Client: What part of the target does this binder cover?

Consultant: The target is immunity protein 35 of a polymorphic toxin system from Actinomadura hallensis. The binder lies across a long, proline-rich loop, the strands beside it, a short stretch leading into a helix, and the C-terminal tail.

Client: These are the sequences.

Target: MIKKDDAHVRAAQEMGADPFTIGIEEFDVGYLFWKMPPPHEDPSRPPETVGGSYLVVDKETGETSTWPLLDPALIMDQYRRVKRGEEVNWEYENRG

Starting binder: QSREFSAGFLRLYRSTRRFLRRDFPEYLDAFDRILESYPAWLEALNENPGEYSPRQILDYLQSLDEAGQLQ

The predicted pose of the binder on its target:
């Protein structure tokens, strides 16, 4: 099983980012990574677009995959579906 | 106000509020207050909704909070 620190180093390398500039969230079957915006002290300025995608590192295999910048809970749920051999379903994100 | 909001913005707004309400409720009101108080935020999110995730918006709010800029 891939450890959190090892997954973090791998994700930073694959995203081409400094490890201190990416966020990480652990879930039951993987680790979710994203680019964090730089620290900001002025609410009158709009947030900079940091773009990118999520990267998921699988805890069992260490395989990586990229995912759209949506609700992280939705991404984790869809990752679990694909790991079970099911197809993604984005209907939840499209509902009002 | 009669501003038109893109479908992408409406989806981002609802997703962000859902995320905050669920996992970071202390930032839900702050998110709405920033959009009401700072038109440049609203403009940025409306023009480029696909460039942000709810998680990145939270990172921004937390950064402002650490700087003492949230109420």

How should I read your answers?

Consultant: Every structure and binding outcome here is a computer prediction, with nothing measured. Mutations are always in the binder, and each variant is compared with the baseline, the best design up to that point.

Client: Is R to K at position 11 worth pursuing for binding?

Consultant: No, it is predicted to bind worse. Either side chain, on the binder's first helix, only grazes the target's E93 and N94, so the contacts don't explain the drop.

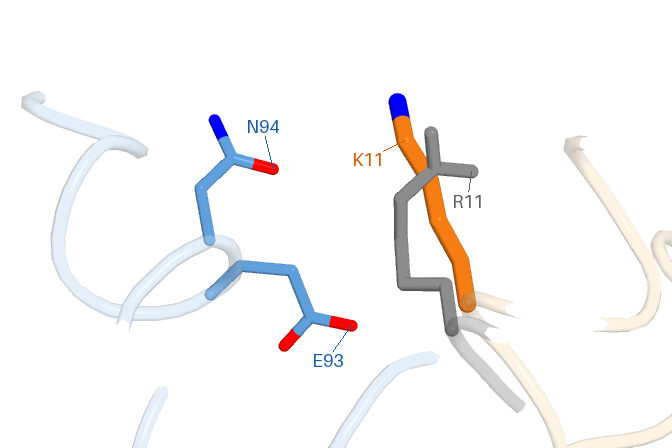
R to K at position 11 near target E93 and N94, with the old side chain gray, the new one orange and target residues blue. In every panel, a dashed line is a polar contact in that particular model; the text counts only contacts that most of the models share.

Client: How would you classify N to D at position 46: enhancing, neutral or detrimental?

Consultant: Enhancing, by prediction, and it becomes the baseline. Neither residue, in the third helix, makes a steady target contact. The added negative charge may act indirectly, but no contact accounts for the gain.

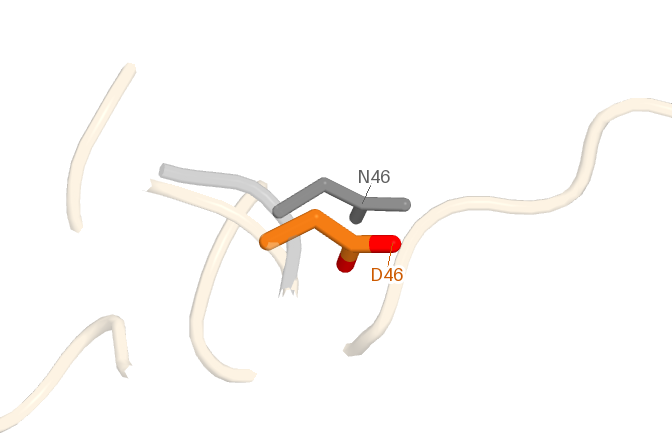
N to D at position 46, with no target residue close enough to draw.

Client: Is binding preserved, improved or reduced after L to M at position 45 plus N to F at position 48?

Consultant: Reduced, in the model. Binder L45 in the third helix and N48 in the following loop only brush the target's P47 and T49, respectively, and their replacements make no lasting contact. Binder L64 also loses a backbone hydrogen bond to target H40. I can't separate the two mutations.

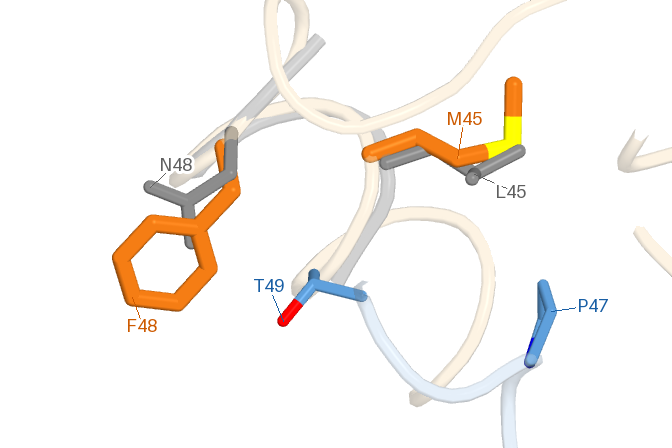
L to M at position 45 and N to F at position 48, with target P47 and T49.

Client: Is it worth pursuing E to D at position 51 with D to A at position 59?

Consultant: No, predicted binding is far worse. In the binder's loop, D51 still rests against target T49 and adds a backbone hydrogen bond to G51. In the fourth helix, A59 keeps contact with target P37 but cannot make aspartate's hydrogen bond to W34. That loss is a plausible cause, though this pair alone can't establish it.

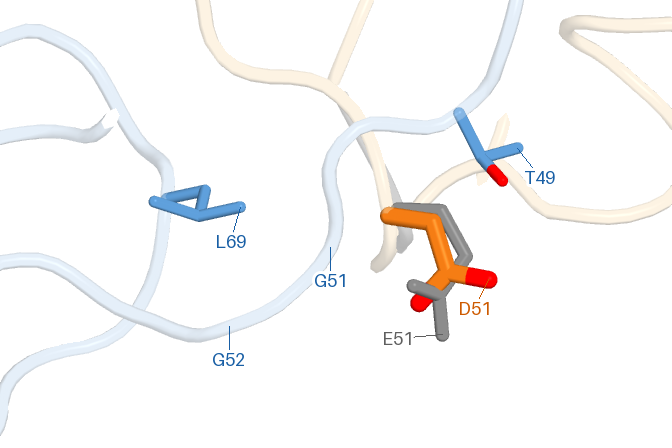
E to D at position 51, with target T49, G51, G52 and L69.

Client: How does S to N at position 63 classify?

Consultant: Detrimental to predicted affinity. The small serine, in the fourth helix, fits against the target's P39 and H40. Asparagine only skims that stretch, and the backbone bond between binder L64 and target H40 goes. The larger side chain probably fits poorly so close to the loop.

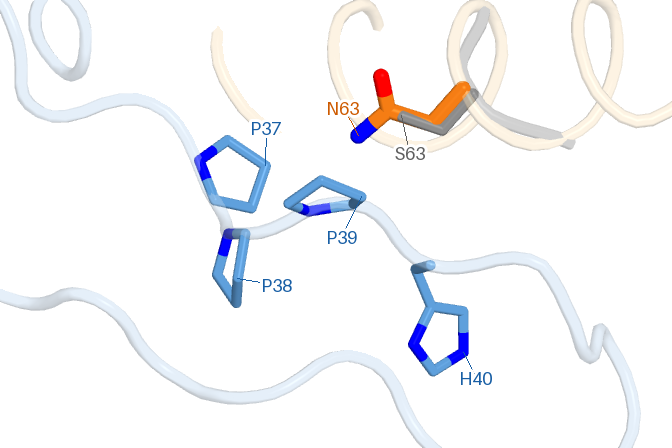
S to N at position 63, with target P37 through H40.

Client: What happens to binding after Q to L at position 69?

Consultant: It is predicted to fall. Near the binder's C-terminus, leucine keeps glutamine's contact with target P43 and adds E41. However, binder Y60 and L64 lose hydrogen bonds to the target's backbone at E48 and H40, which may outweigh the extra packing.

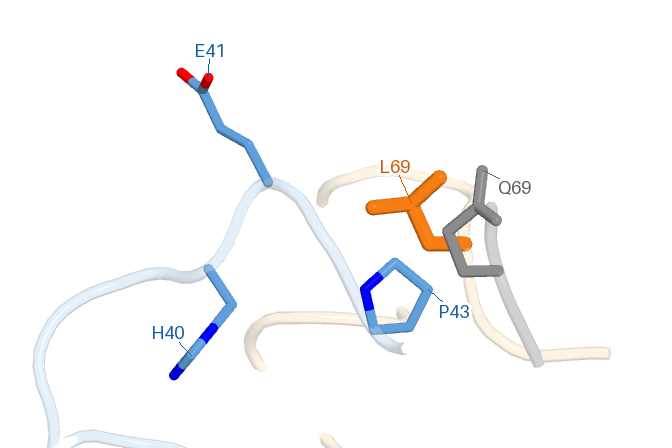
Q to L at position 69, with target H40, E41 and P43.

Client: Is L to Y at position 64 worth taking further?

Consultant: No, it is expected to bind far worse. This fourth-helix leucine nestles against the target from H40 through P43, whereas tyrosine keeps only E41 and P43. Binder W41 also loses its hydrogen bonds to the backbone of target P43 and R45, suggesting that the bulky ring displaces the loop.

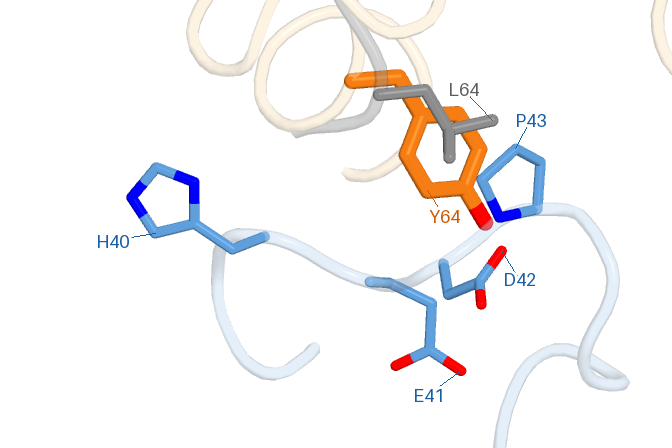
L to Y at position 64, with target H40 through P43.

Client: How would you class E to D at position 51 alone?

Consultant: Neutral in the prediction, so the baseline stays. Both acids lie against target T49, and the shorter one seems to serve about as well. That points to D to A at position 59 as the likely problem in the earlier pair.

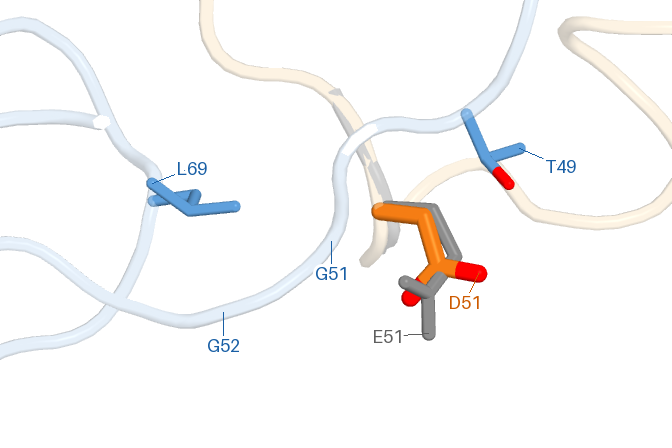
E to D at position 51, with target T49, G51, G52 and L69.

Client: Does R to V at position 22 preserve, improve or reduce binding?

Consultant: It reduces predicted binding sharply. The arginine reaches from the first helix to form a salt bridge with target D71. Valine, short and uncharged, makes no steady contact, and binder R18 loses its bridge to target E93 too. These acidic residues appear to want positive partners.

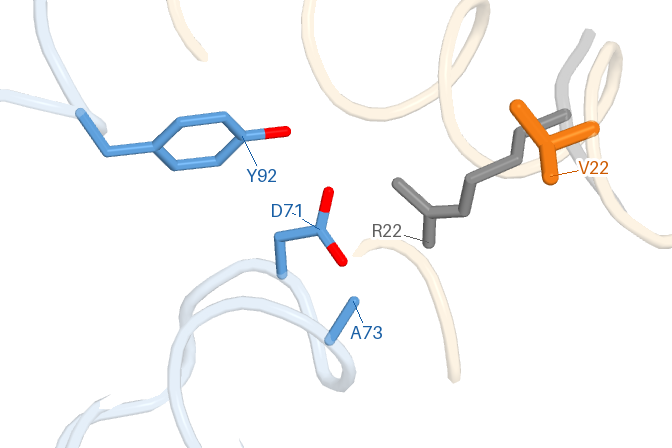
R to V at position 22, with target D71, A73 and Y92.

Client: Should I pursue R to H at position 18 with D to N at position 59?

Consultant: No, modelled binding is much weaker. On the first helix, histidine gives up arginine's salt bridge to target E93 and its hydrogen bond and packing with Y92. Asparagine at 59 keeps the bond to target W34 and the contact with P37, but drops the charge. Either mutation could contribute.

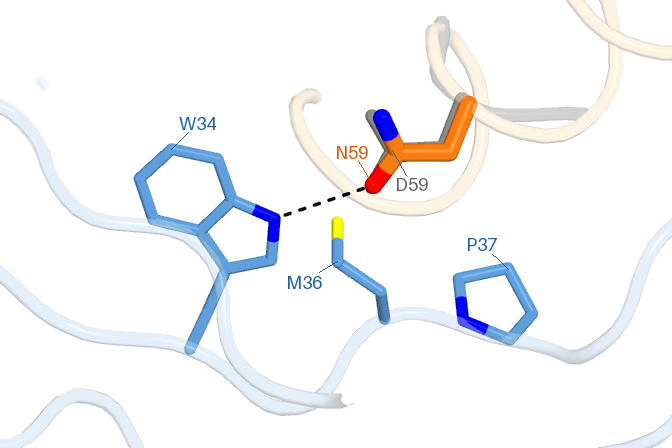
D to N at position 59, with target W34, M36 and P37.

Client: Where does R to S at position 18 fall?

Consultant: It is predicted to be detrimental, though less so than that pair. Serine also loses hold of the target's Y92 and E93. Arginine's reach and charge probably matter here, since neither replacement engages those residues.

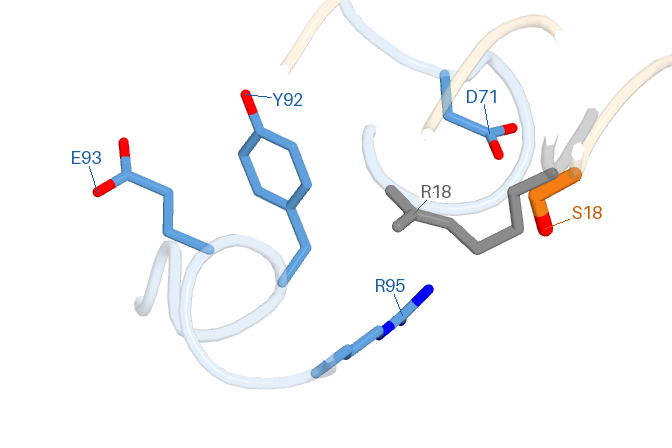
R to S at position 18, with target D71, Y92, E93 and R95.

Client: How does binding fare after W to Y at position 41?

Consultant: It is greatly reduced in the model. From the third helix, tryptophan lies against target P47 and hydrogen-bonds to the backbone at P43 and R45. Tyrosine keeps the proline contact but neither bond. An aromatic ring alone seems insufficient, probably because the indole puts its NH where the loop can accept it.

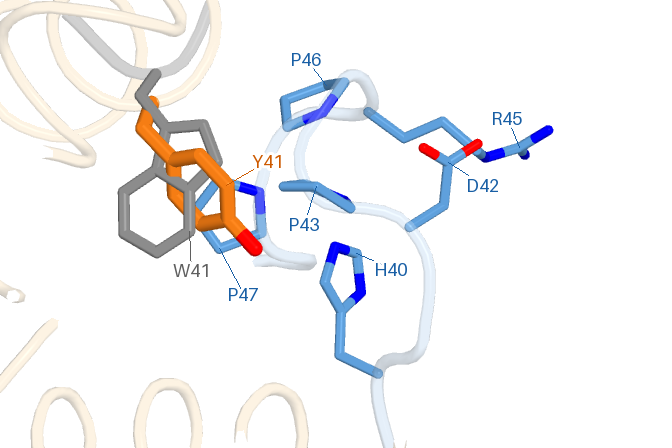
W to Y at position 41, with target H40, D42, P43 and R45 through P47.

Client: Is R to K at position 14 with Y to K at position 38 worth pursuing?

Consultant: No, it is predicted to bind far worse. On the first helix, R14 hydrogen-bonds to the backbone of target R95 and touches G96, while lysine merely skims that tail. In a binder loop, Y38 covers target P43 and S44, while lysine keeps only P43. Both sites lose contact, so I can't assign the blame.

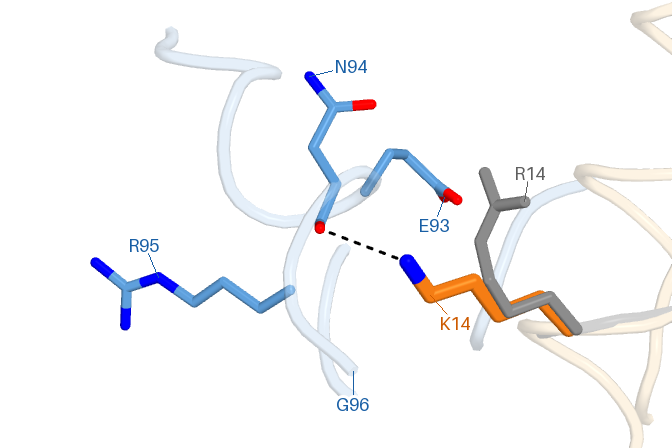
R to K at position 14, with target E93 through G96.

Client: Is L to A at position 64 enhancing, neutral or detrimental?

Consultant: Strongly detrimental, by prediction. Of leucine's contacts with target H40 through P43, alanine retains only H40. With tyrosine also faring badly, this spot appears to need a medium-sized hydrophobic side chain.

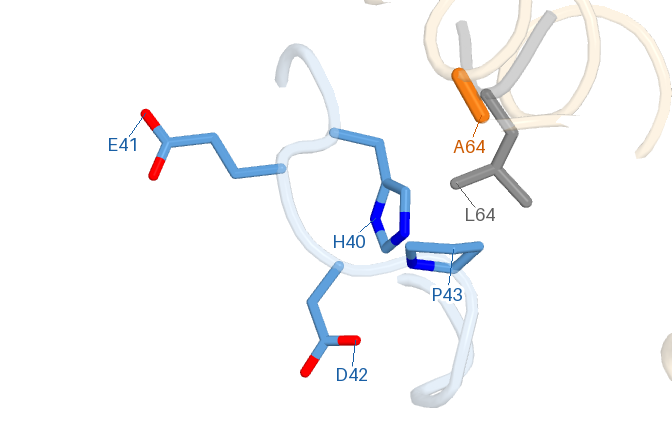
L to A at position 64, with target H40 through P43.

Client: What becomes of binding after E to Q at position 26 plus L to A at position 58?

Consultant: Predicted binding improves greatly, and this is the new baseline. Neither position, in the second and fourth helices respectively, has a steady target contact before or after. Elsewhere, binder W41 trades its backbone bond to target R45 for packing on R45 and P46, and binder A44 also meets P46. The helices may settle differently against the loop, but that is inference, and neither mutation can take the credit alone.

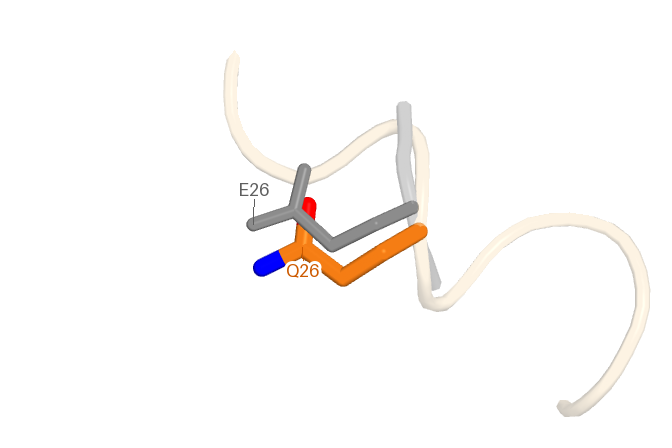
E to Q at position 26, with no target residue near enough to show.

Client: Is S to I at position 63 worth pursuing?

Consultant: No, it is computed to bind far worse. Serine sits against target P39, whereas isoleucine meets P37 instead, and neighbouring contacts rearrange. Both a polar and a hydrophobic replacement now fare worse, which suggests that small size is what counts.

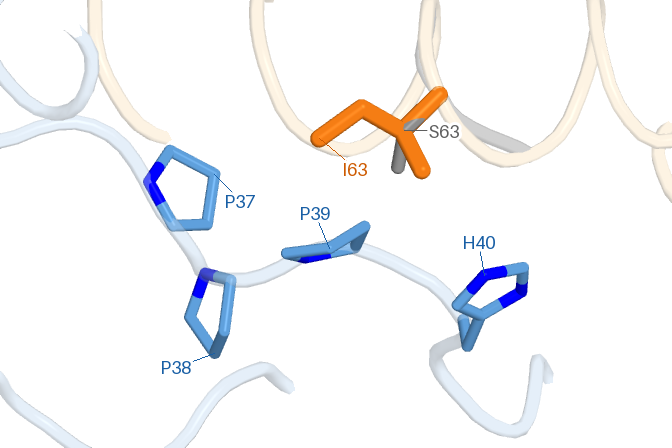
S to I at position 63, with target P37 through H40.

Client: How would you classify R to Q at position 55 with D to S at position 59?

Consultant: Highly detrimental in the prediction. In the fourth helix, Q55 keeps arginine's packing on target W34 and P72 and adds hydrogen bonds to E25 and Y54. But S59 loses the bond to target W34, and binder R22 loses its bridge to D71. Those losses may outweigh the new bonds, though the mutations can't be disentangled.

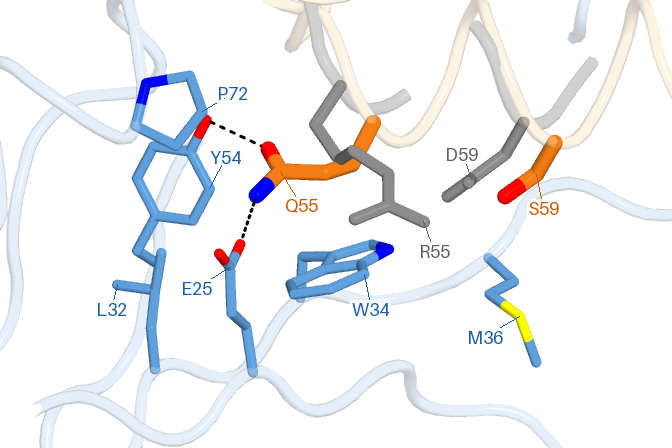
R to Q at position 55 and D to S at position 59, with target E25, L32, W34, M36, Y54 and P72.

Client: Is binding preserved, improved or reduced by N to I at position 48?

Consultant: Reduced, according to the model. Both residues sit in the binder's loop with only glancing contact to target T49. Binder A40 loses contact with target P46 while binder W41 regains its backbone bond to R45, leaving no clear explanation.

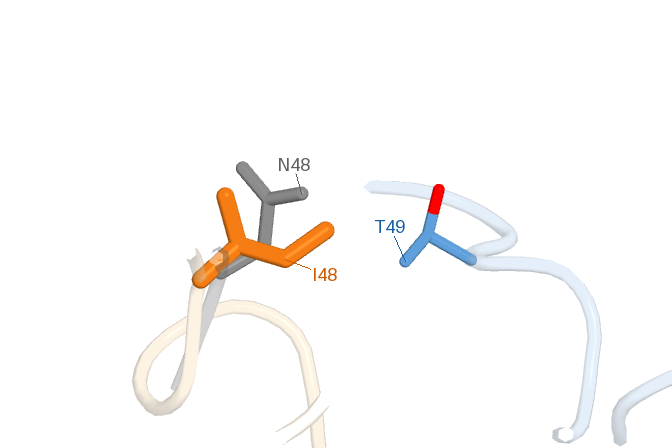
N to I at position 48, with target T49.

Client: Which design comes out best overall?

Consultant: The one carrying N to D at position 46, E to Q at position 26 and L to A at position 58. It is predicted to bind far better than the start, with a confidently modelled interface, although none of these positions steadily touches the target.

Final binder: QSREFSAGFLRLYRSTRRFLRRDFPQYLDAFDRILESYPAWLEALDENPGEYSPRQIADYLQSLDEAGQLQ

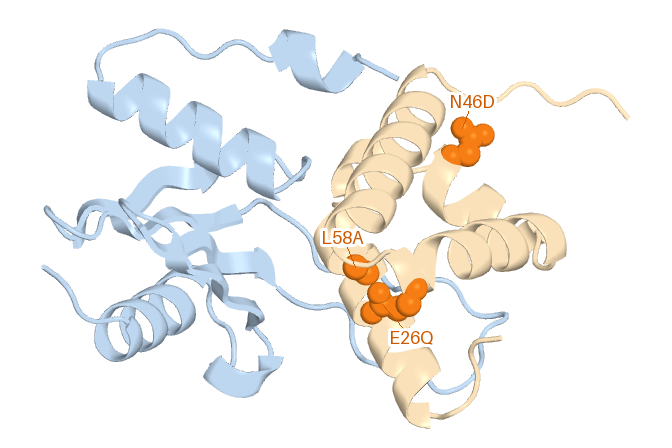
The whole final complex, with the target pale blue, the binder pale orange and side chains that differ from the start as orange spheres.

Client: So what does this target want from a binder?

Consultant: Along its proline-rich loop, the predictions favor tryptophan at binder position 41 for packing and backbone hydrogen bonding, leucine at 64, a small serine at 63 and glutamine over leucine at 69. Binder Y38, Y52 and Y60 also cover this loop, though none is varied alone.

Elsewhere they favor arginine at 22 opposite target D71, and probably aspartate at 59 for target W34, though 59 only changes in pairs. Arginine is also preferred at 18, although its contacts are not steady in the final model. Position 51 accepts either acid.

They argue against enlarging 63, resizing 64, removing those arginines or placing a hydrophobic residue at 48. With the main contacts kept, the predicted gains come from positions outside the direct interface.